Researcher: The target is elongation factor P from Helicobacter pylori.

Target sequence: MAIGMSELKKGLKIELGGVPYRIVEYQHVKPGKGAAFVRAKIKSFLDGKVIEKTFHAGDKCEEPNLVEKTMQYLYHDGDTYQFMDIESYEQIALNDSQVGEASKWMLDGMQVQVLLHNDKAISVDVPQVVALKIVETAPNFKGDTSSASKKPATLETGAVVQVPFHVLEGETIKVNTETEEYLEKVK

Starting minibinder: SEPFEQFELMFREFKKIAKEVERRAKTPEEKGRLFAKLVRRFLREKVKPQFRRAGANVAFHKYGKYRGEAGEEVYREFEEEREEWKRENQ

Modelled complex:
């Protein structure tokens, strides 16, 4: 589907050079002489980078085939992450680049959002808050009373987060997956 | 949600089956056959049909030390069941 210059607006999804973008800023420019044009800032769904693109009269771009699906994470087999679509029950495999940073927070059985472009997964979003068990952290030492003092803790997924000194190995904690910050202990 | 609950049940039960296999069987071949038998029975008796294919995948990948010919047969059984369902329902 071709999208013309007059249809461009903030929030619109467009495809340029095979890359899907969202328009985050839009300005229609009418110079004193010459044809009107549109100057837009567009954000890539593939890498999140924002670029500026100018559209002139007669320019066309395609509407991207983007679909978001809820999937059940099943397991990692050493090479791929396996998911099941909760609506169709079809199983798909995603590689490391498709899963990206989401792997830091994923537990078997977690439901995630998968974004597909032309039926190929390009990103995975995990819940904003997850509960994960600490598999390694330094012992608590009682002499440190600073509320700002923190120590690294390795989680069951392999992720490392900073935790207060009173938090111990074997405990389950809630973490904000966007900020990567400790929130609280579970239980 | 129903998918979440089904997979919670499956994860718990596969762990129990693995412990039972280690208790009852001695050789890797015996363990593979017993694991496949118990997984097949569990999937048929306690798991809804739409989750059985994924359940078999989970069982034999997470418990890969029990892989063998019996496990591959169970795998193919539920793969074929899913494919037949798709053909009958388009």
């Amino acid at each position: 589907m071709a999208i013309g210059m007059s249809e461009l607006k903030k929030g619109l999804k467009i495809e340029l050079g095979g890359v899907p973008y969202r328009i985050v800023e839009y300005q229609h420019v009418k110079p004193g002489k010459g044809a009107a044009f549109v100057r837009a800032k567009i954000k890539s769904f593939l890498d999140g980078k924002v670029i500026e693109k100018t559209f002139h009269a007669g320019d066309k771009c395609e509407e991207p085939n983007l679909v978001e699906k809820t999937m059940q994470y099943l397991y990692h087999d050493g090479d791929t992450y396996q998911f099941m679509d909760i609506e169709s029950y079809e199983q798909i495999a995603l590689n490391d680049s498709q899963v990206g940073e989401a792997s830091k927070w994923m537990l078997d059985g977690m439901q995630v959002q998968v974004l597909l472009h032309n039926d190929k997964a390009i990103s995975v979003d995990v819940p904003q808050v997850v509960a994960l068990k600490i598999v390694e952290t330094a012992p608590n030492f009682k002499g440190d009373t600073s509320s700002a003092s923190k120590k690294p803790a390795t989680l069951e997924t392999g992720a490392v987060v900073q935790v207060p000194f009173h938090v111990l190995e074997g405990e389950t904690i809630k973490v904000n997956t966007e900020t990567e910050e400790y929130l609280e202990k579970v239980k | 949600s129903e998918p979440f609950e089904q997979f919670e049940l499956m994860f718990r039960e596969f762990k129990k089956i693995a412990k039972e296999v280690e208790r009852r069987a001695k050789t890797p071949e015996e363990k593979g056959r017993l694991f496949a038998k118990l997984v097949r029975r569990f999937l048929r008796e306690k798991v809804k049909p739409q989750f059985r294919r994924a359940g078999a995948n989970v069982a034999f990948h997470k418990y890969g030390k029990y892989r063998g010919e019996a496990g591959e047969e169970v795998y193919r059984e539920f793969e074929e069941e899913r494919e037949e369902w798709k053909r009958e329902n388009q």

Modeller: All structures and outcomes here are computed predictions, untested by experiment.

Researcher: What does H61M do in the binder's helix 3?

Modeller: It is predicted to be harmful, so the starting design stays. H61 lies against target Y75 and hydrogen-bonds to it. Methionine keeps the packing without the bond, and binder N57 also loses contact with Y75.

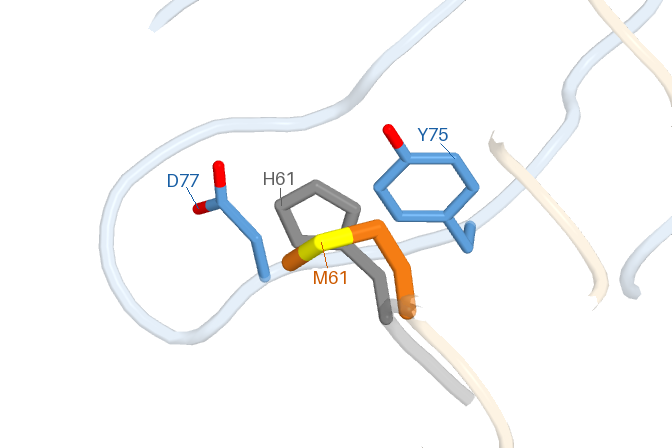
H61M near target Y75 and D77, with the old side chain gray, the new one orange and target residues blue. The close-ups each come from a single predicted structure, whose polar contacts are dashed; some don't hold up in repeat predictions, and the text doesn't count them.

Researcher: And Q50A, in the same helix?

Modeller: This is also predicted to be harmful and is dropped. Q50 rests on target Y89, whereas the alanine variant cannot be placed reliably. A methyl group may be too small to cover that ring.

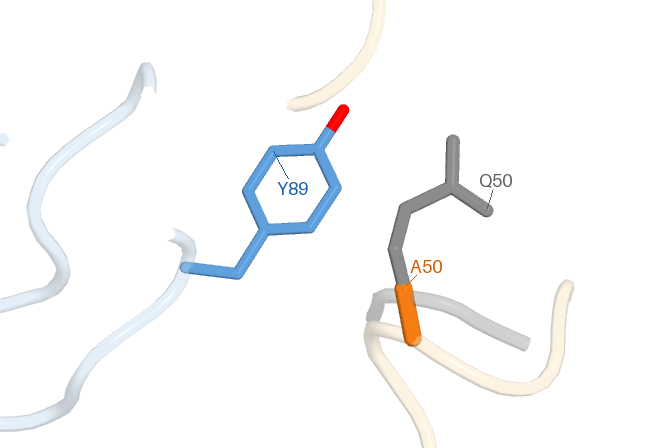
Q50A beside target Y89.

Researcher: How does K86L fare in helix 4?

Modeller: It comes out harmless, without a gain worth keeping. Lysine forms a salt bridge with target E90, while leucine only grazes E90 and S88. The bridge seems dispensable, though new contacts from binder R53 and N57 might compensate.

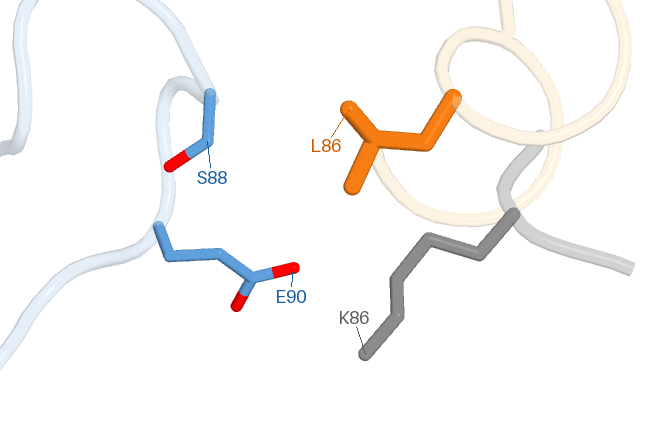
K86L with target S88 and E90.

Researcher: What about F4N in helix 1?

Modeller: The substitution is predicted to be very helpful and gives us the current lead. Phenylalanine merely brushes target Q72, G109 and Q111. Asparagine hydrogen-bonds to Q72 and sits against Q111, suggesting that a small amide suits these glutamines better than a bulky nonpolar ring.

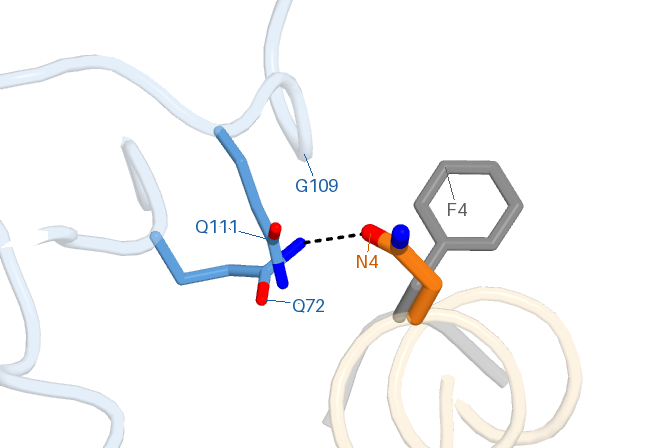
F4N among target Q72, G109 and Q111.

Researcher: What happens with Q50M/N57A/V58F, all in helix 3?

Modeller: Together they are predicted to be harmful, and none is kept. M50 still covers target Y89. A57 stays against target Y75 but gives up the hydrogen bond to Q91. V58 lay on target L74 and Y75, whereas the larger F58 meets D108, a charged and probably poorer partner. The trial cannot single out one cause.

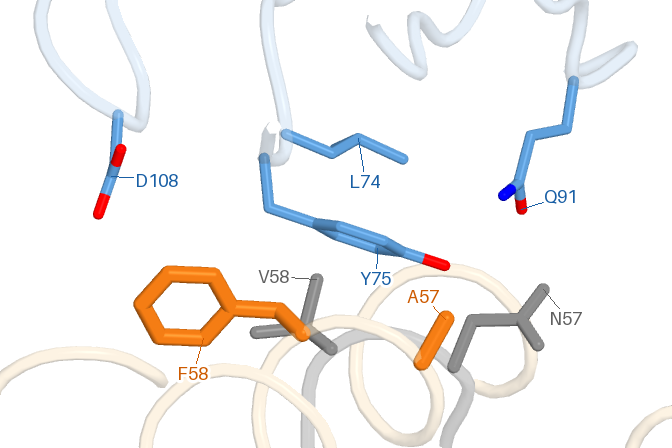
V58F and N57A with target L74, Y75, Q91 and D108.

Researcher: And F7Q/F11Y/H61Y, across helices 1 and 3?

Modeller: Very harmful, by the prediction, so the current lead stands. In that lead, F7 lies across target Q72, L74 and M84, F11 meets target D108 and G109, and H61 meets target Y75. The variant has no dependable pose from which to read contacts. Losing the hydrophobic ring of F7 is a plausible cause, but this trial does not isolate it.

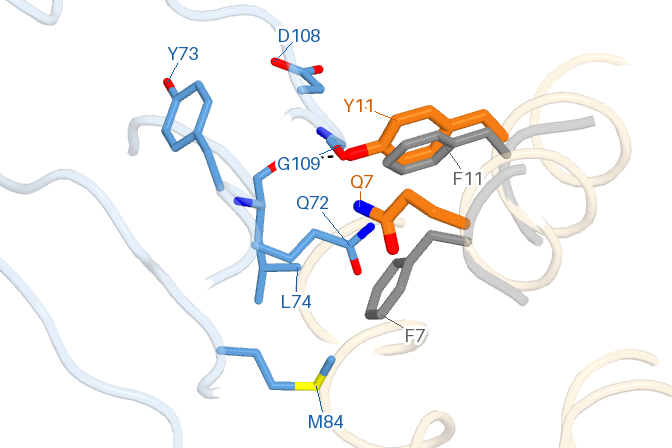
F11Y and F7Q near target Q72, L74, M84, D108 and G109.

Researcher: What does F51Y do in helix 3?

Modeller: It is predicted to be slightly helpful and joins the current lead. Both rings sit against target M84 and Y89. The added hydroxyl shows no hydrogen bond to the target, so the contacts leave this small gain unexplained.

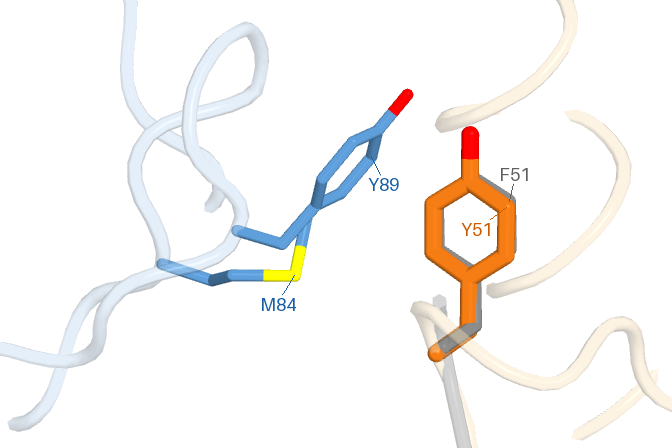
F51Y beside target M84 and Y89.

Researcher: Back in helix 1, how does N4Q compare?

Modeller: The prediction is that it is harmful, so asparagine stays. In the current lead, N4 hydrogen-bonds to both target Q72 and Q111. Glutamine hardly contacts either, although binder S1 gains a bond to Q111. The extra methylene probably puts the amide out of position.

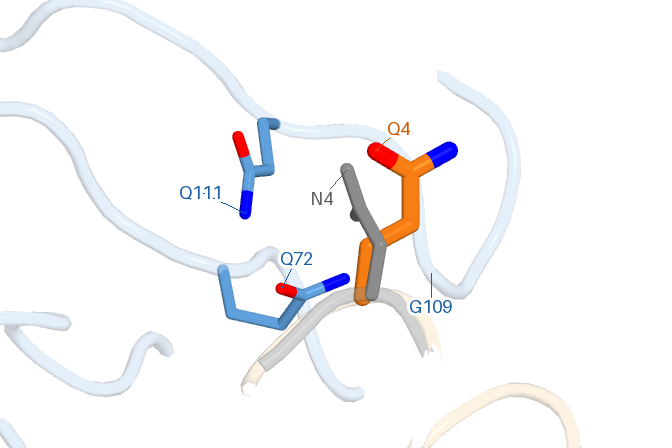
N4Q near target Q72, G109 and Q111.

Researcher: What about P3Y/R53Q/W85I, in helices 1, 3 and 4?

Modeller: That set is predicted to be very harmful and is discarded. Position 3 leaves target I86 for G109 and M110. R53's hydrogen bond to target Q91 and W85's packing against target Y89 vanish, with neither replacement holding a stable contact. Binder E2 now reaches target Q111 and P127, while N4 loses both its hydrogen bonds. This suggests a shifted binder, though no single substitution can be blamed.

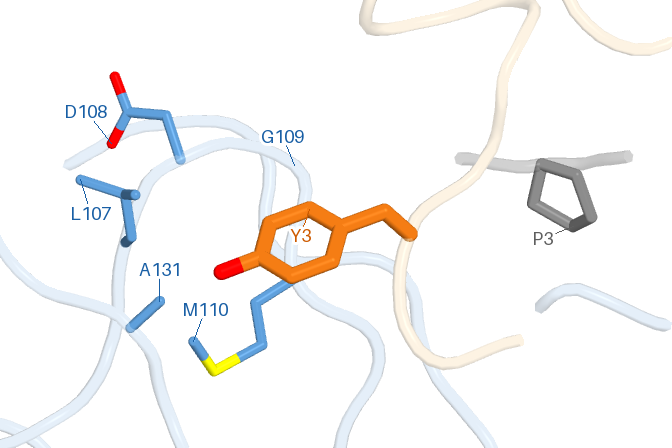
P3Y near target D108, G109 and M110, with the old binder overlaid on the new pose.

Researcher: How does H61V turn out in helix 3?

Modeller: It is predicted to be harmless, but is not adopted. Valine keeps the packing against target Y75 and loses the hydrogen bond. Methionine did likewise in the starting design and fared worse, so that bond alone cannot explain both outcomes.

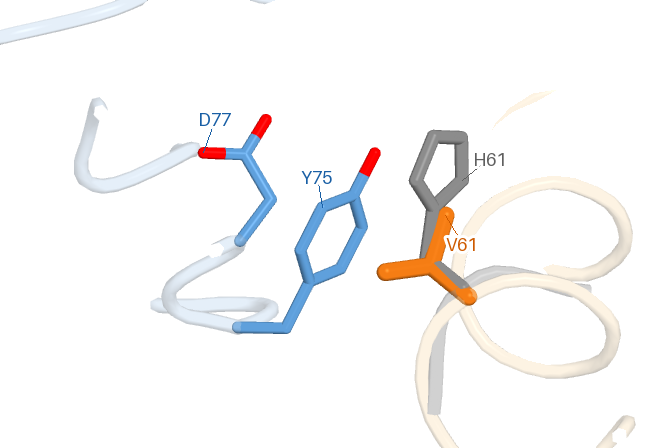
H61V with target Y75 and D77.

Researcher: And K86T in helix 4?

Modeller: The predicted effect is neutral, and lysine stays. Threonine replaces the salt bridge to target E90 with a hydrogen bond. As with leucine, a positive charge here appears optional.

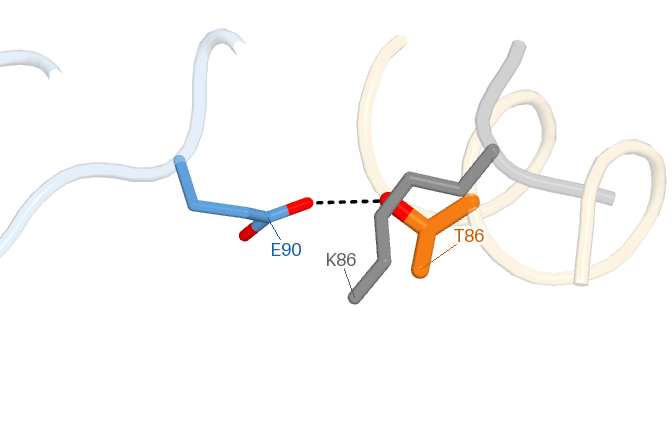
K86T beside target E90.

Researcher: What does N4E do in helix 1?

Modeller: It is predicted to be harmful and is set aside. Glutamate still touches target Q111 but hydrogen-bonds to neither it nor Q72. It is as long as glutamine and lacks a side-chain donor, so both reach and chemistry may favor asparagine.

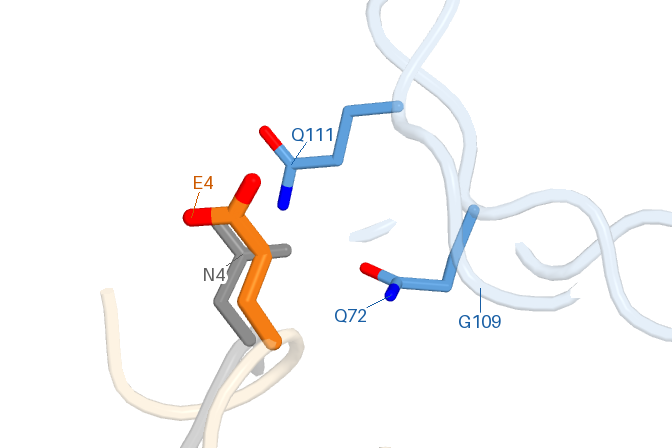
N4E among target Q72, G109 and Q111.

Researcher: What about F7N, a turn further along?

Modeller: This substitution is predicted to be very harmful, so F7 remains. Without the ring spanning target Q72, L74 and M84, the binder has no reliable placement. Since the change comes alone, it supports F7 as a hydrophobic anchor that a small amide cannot replace.

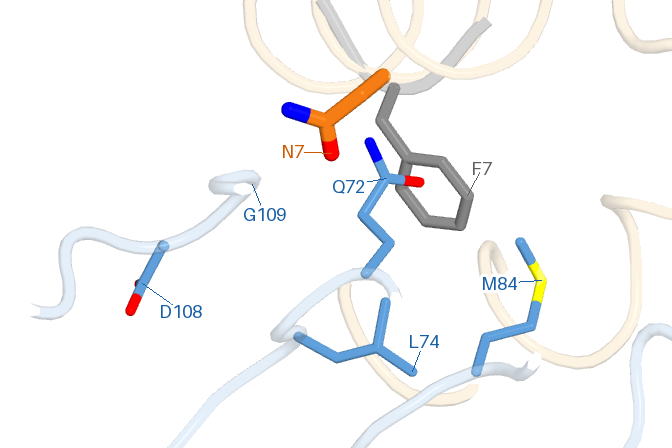
F7N with target Q72, L74, M84, D108 and G109.

Researcher: How does P3A/V58I/R82F fare, across helices 1, 3 and 4?

Modeller: The combination is predicted to be slightly helpful, and all three enter the current lead. A3 only skims target I86, where proline rested. I58 holds target L74 but leaves Y75. R82 had a hydrogen bond to the target's S88 backbone and a salt bridge to E90; F82 gives up both and lies against Y89 and E90. Nonpolar packing may offset those losses, but the credit belongs to the set.

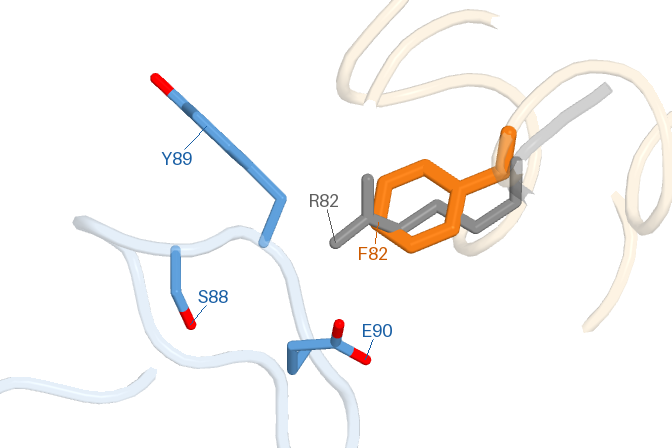
R82F near target S88, Y89 and E90.

Researcher: And Q50M/F82K/K86R, in helices 3 and 4?

Modeller: Slightly harmful, as predicted here, so it is not carried forward. M50 and K82 keep contact with target Y89, K82 adds a salt bridge to target E90, and R86 preserves the existing one. The contacts offer no clear reason for the decline, but an extra charge pair evidently guarantees no gain.

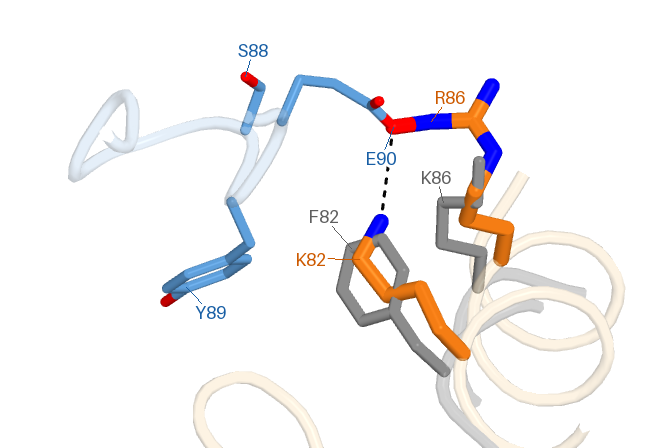
F82K and K86R with target S88, Y89 and E90.

Researcher: What happens with Q50V/R53L/K62Y in helix 3?

Modeller: The trio is predicted to be harmless, leaving the current lead unchanged. V50 still covers target Y89. L53 loses arginine's salt bridge to target E90 and hydrogen bond to Q91. Y62 stays against target Y75 and trades lysine's salt bridge with D108 for packing and a hydrogen bond there, plus a bond to the target's L74 backbone. Gains and losses may cancel.

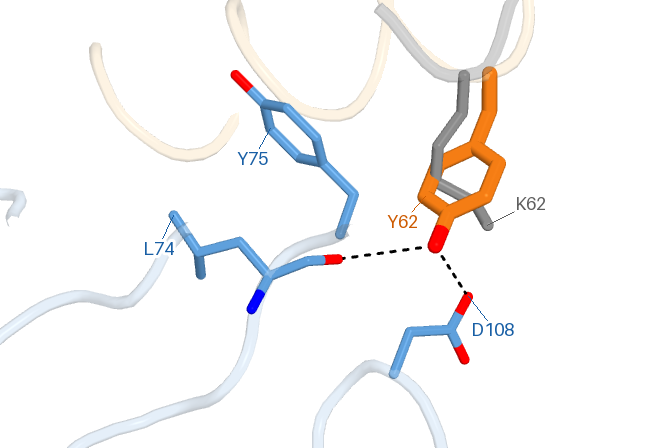
K62Y beside target L74, Y75 and D108.

Researcher: What does W85Y do in helix 4?

Modeller: It is predicted to be neutral, and tryptophan is retained. The smaller ring scarcely reaches target Y89, where W85 rests, while binder N4 and N57 gain hydrogen bonds to target Q111 and Y75, respectively. Close packing from this position appears optional.

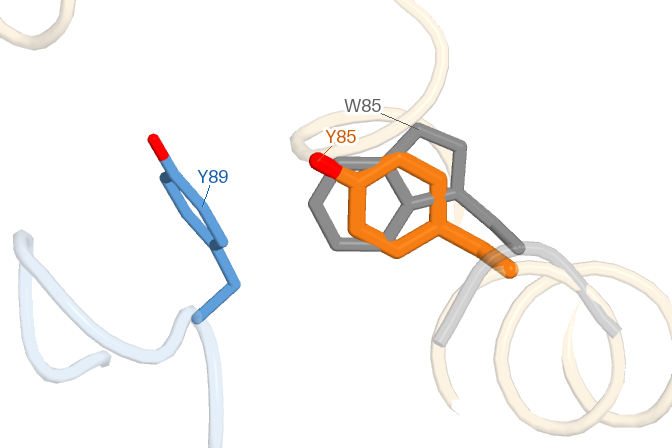
W85Y near target Y89.

Researcher: Which design is best overall?

Modeller: The one carrying P3A/F4N/F51Y/V58I/R82F. It is predicted to be far better than the start, with a confidently modelled interface.

Final sequence: SEANEQFELMFREFKKIAKEVERRAKTPEEKGRLFAKLVRRFLREKVKPQYRRAGANIAFHKYGKYRGEAGEEVYREFEEEFEEWKRENQ

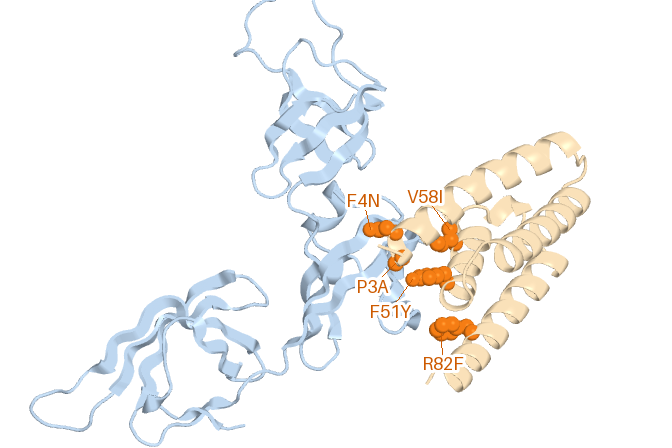
The final complex, with the target pale blue, the binder pale orange and side chains that differ from the start as orange spheres.

Researcher: What does this target want from a binder?

Modeller: In helix 1, the predictions favor phenylalanine at position 7, over target L74 and M84, beside asparagine at position 4, hydrogen-bonded to target Q72. These have the clearest support from single substitutions.

Around target Y89, they favor an aromatic residue at binder position 51, with tyrosine slightly ahead, and something larger than alanine at 50. Isoleucine at 58 against target L74 and phenylalanine at 82 against target Y89 also fit, though they are supported only as part of a set. Binder position 61 accepts histidine or valine against target Y75, position 85 accepts tryptophan or tyrosine, and 86 needs no charge.

The predictions argue against a small polar residue at binder position 7, longer or bulkier side chains at 4, alanine at 50 and methionine at 61. They also give little reason to pursue more salt bridges to target E90.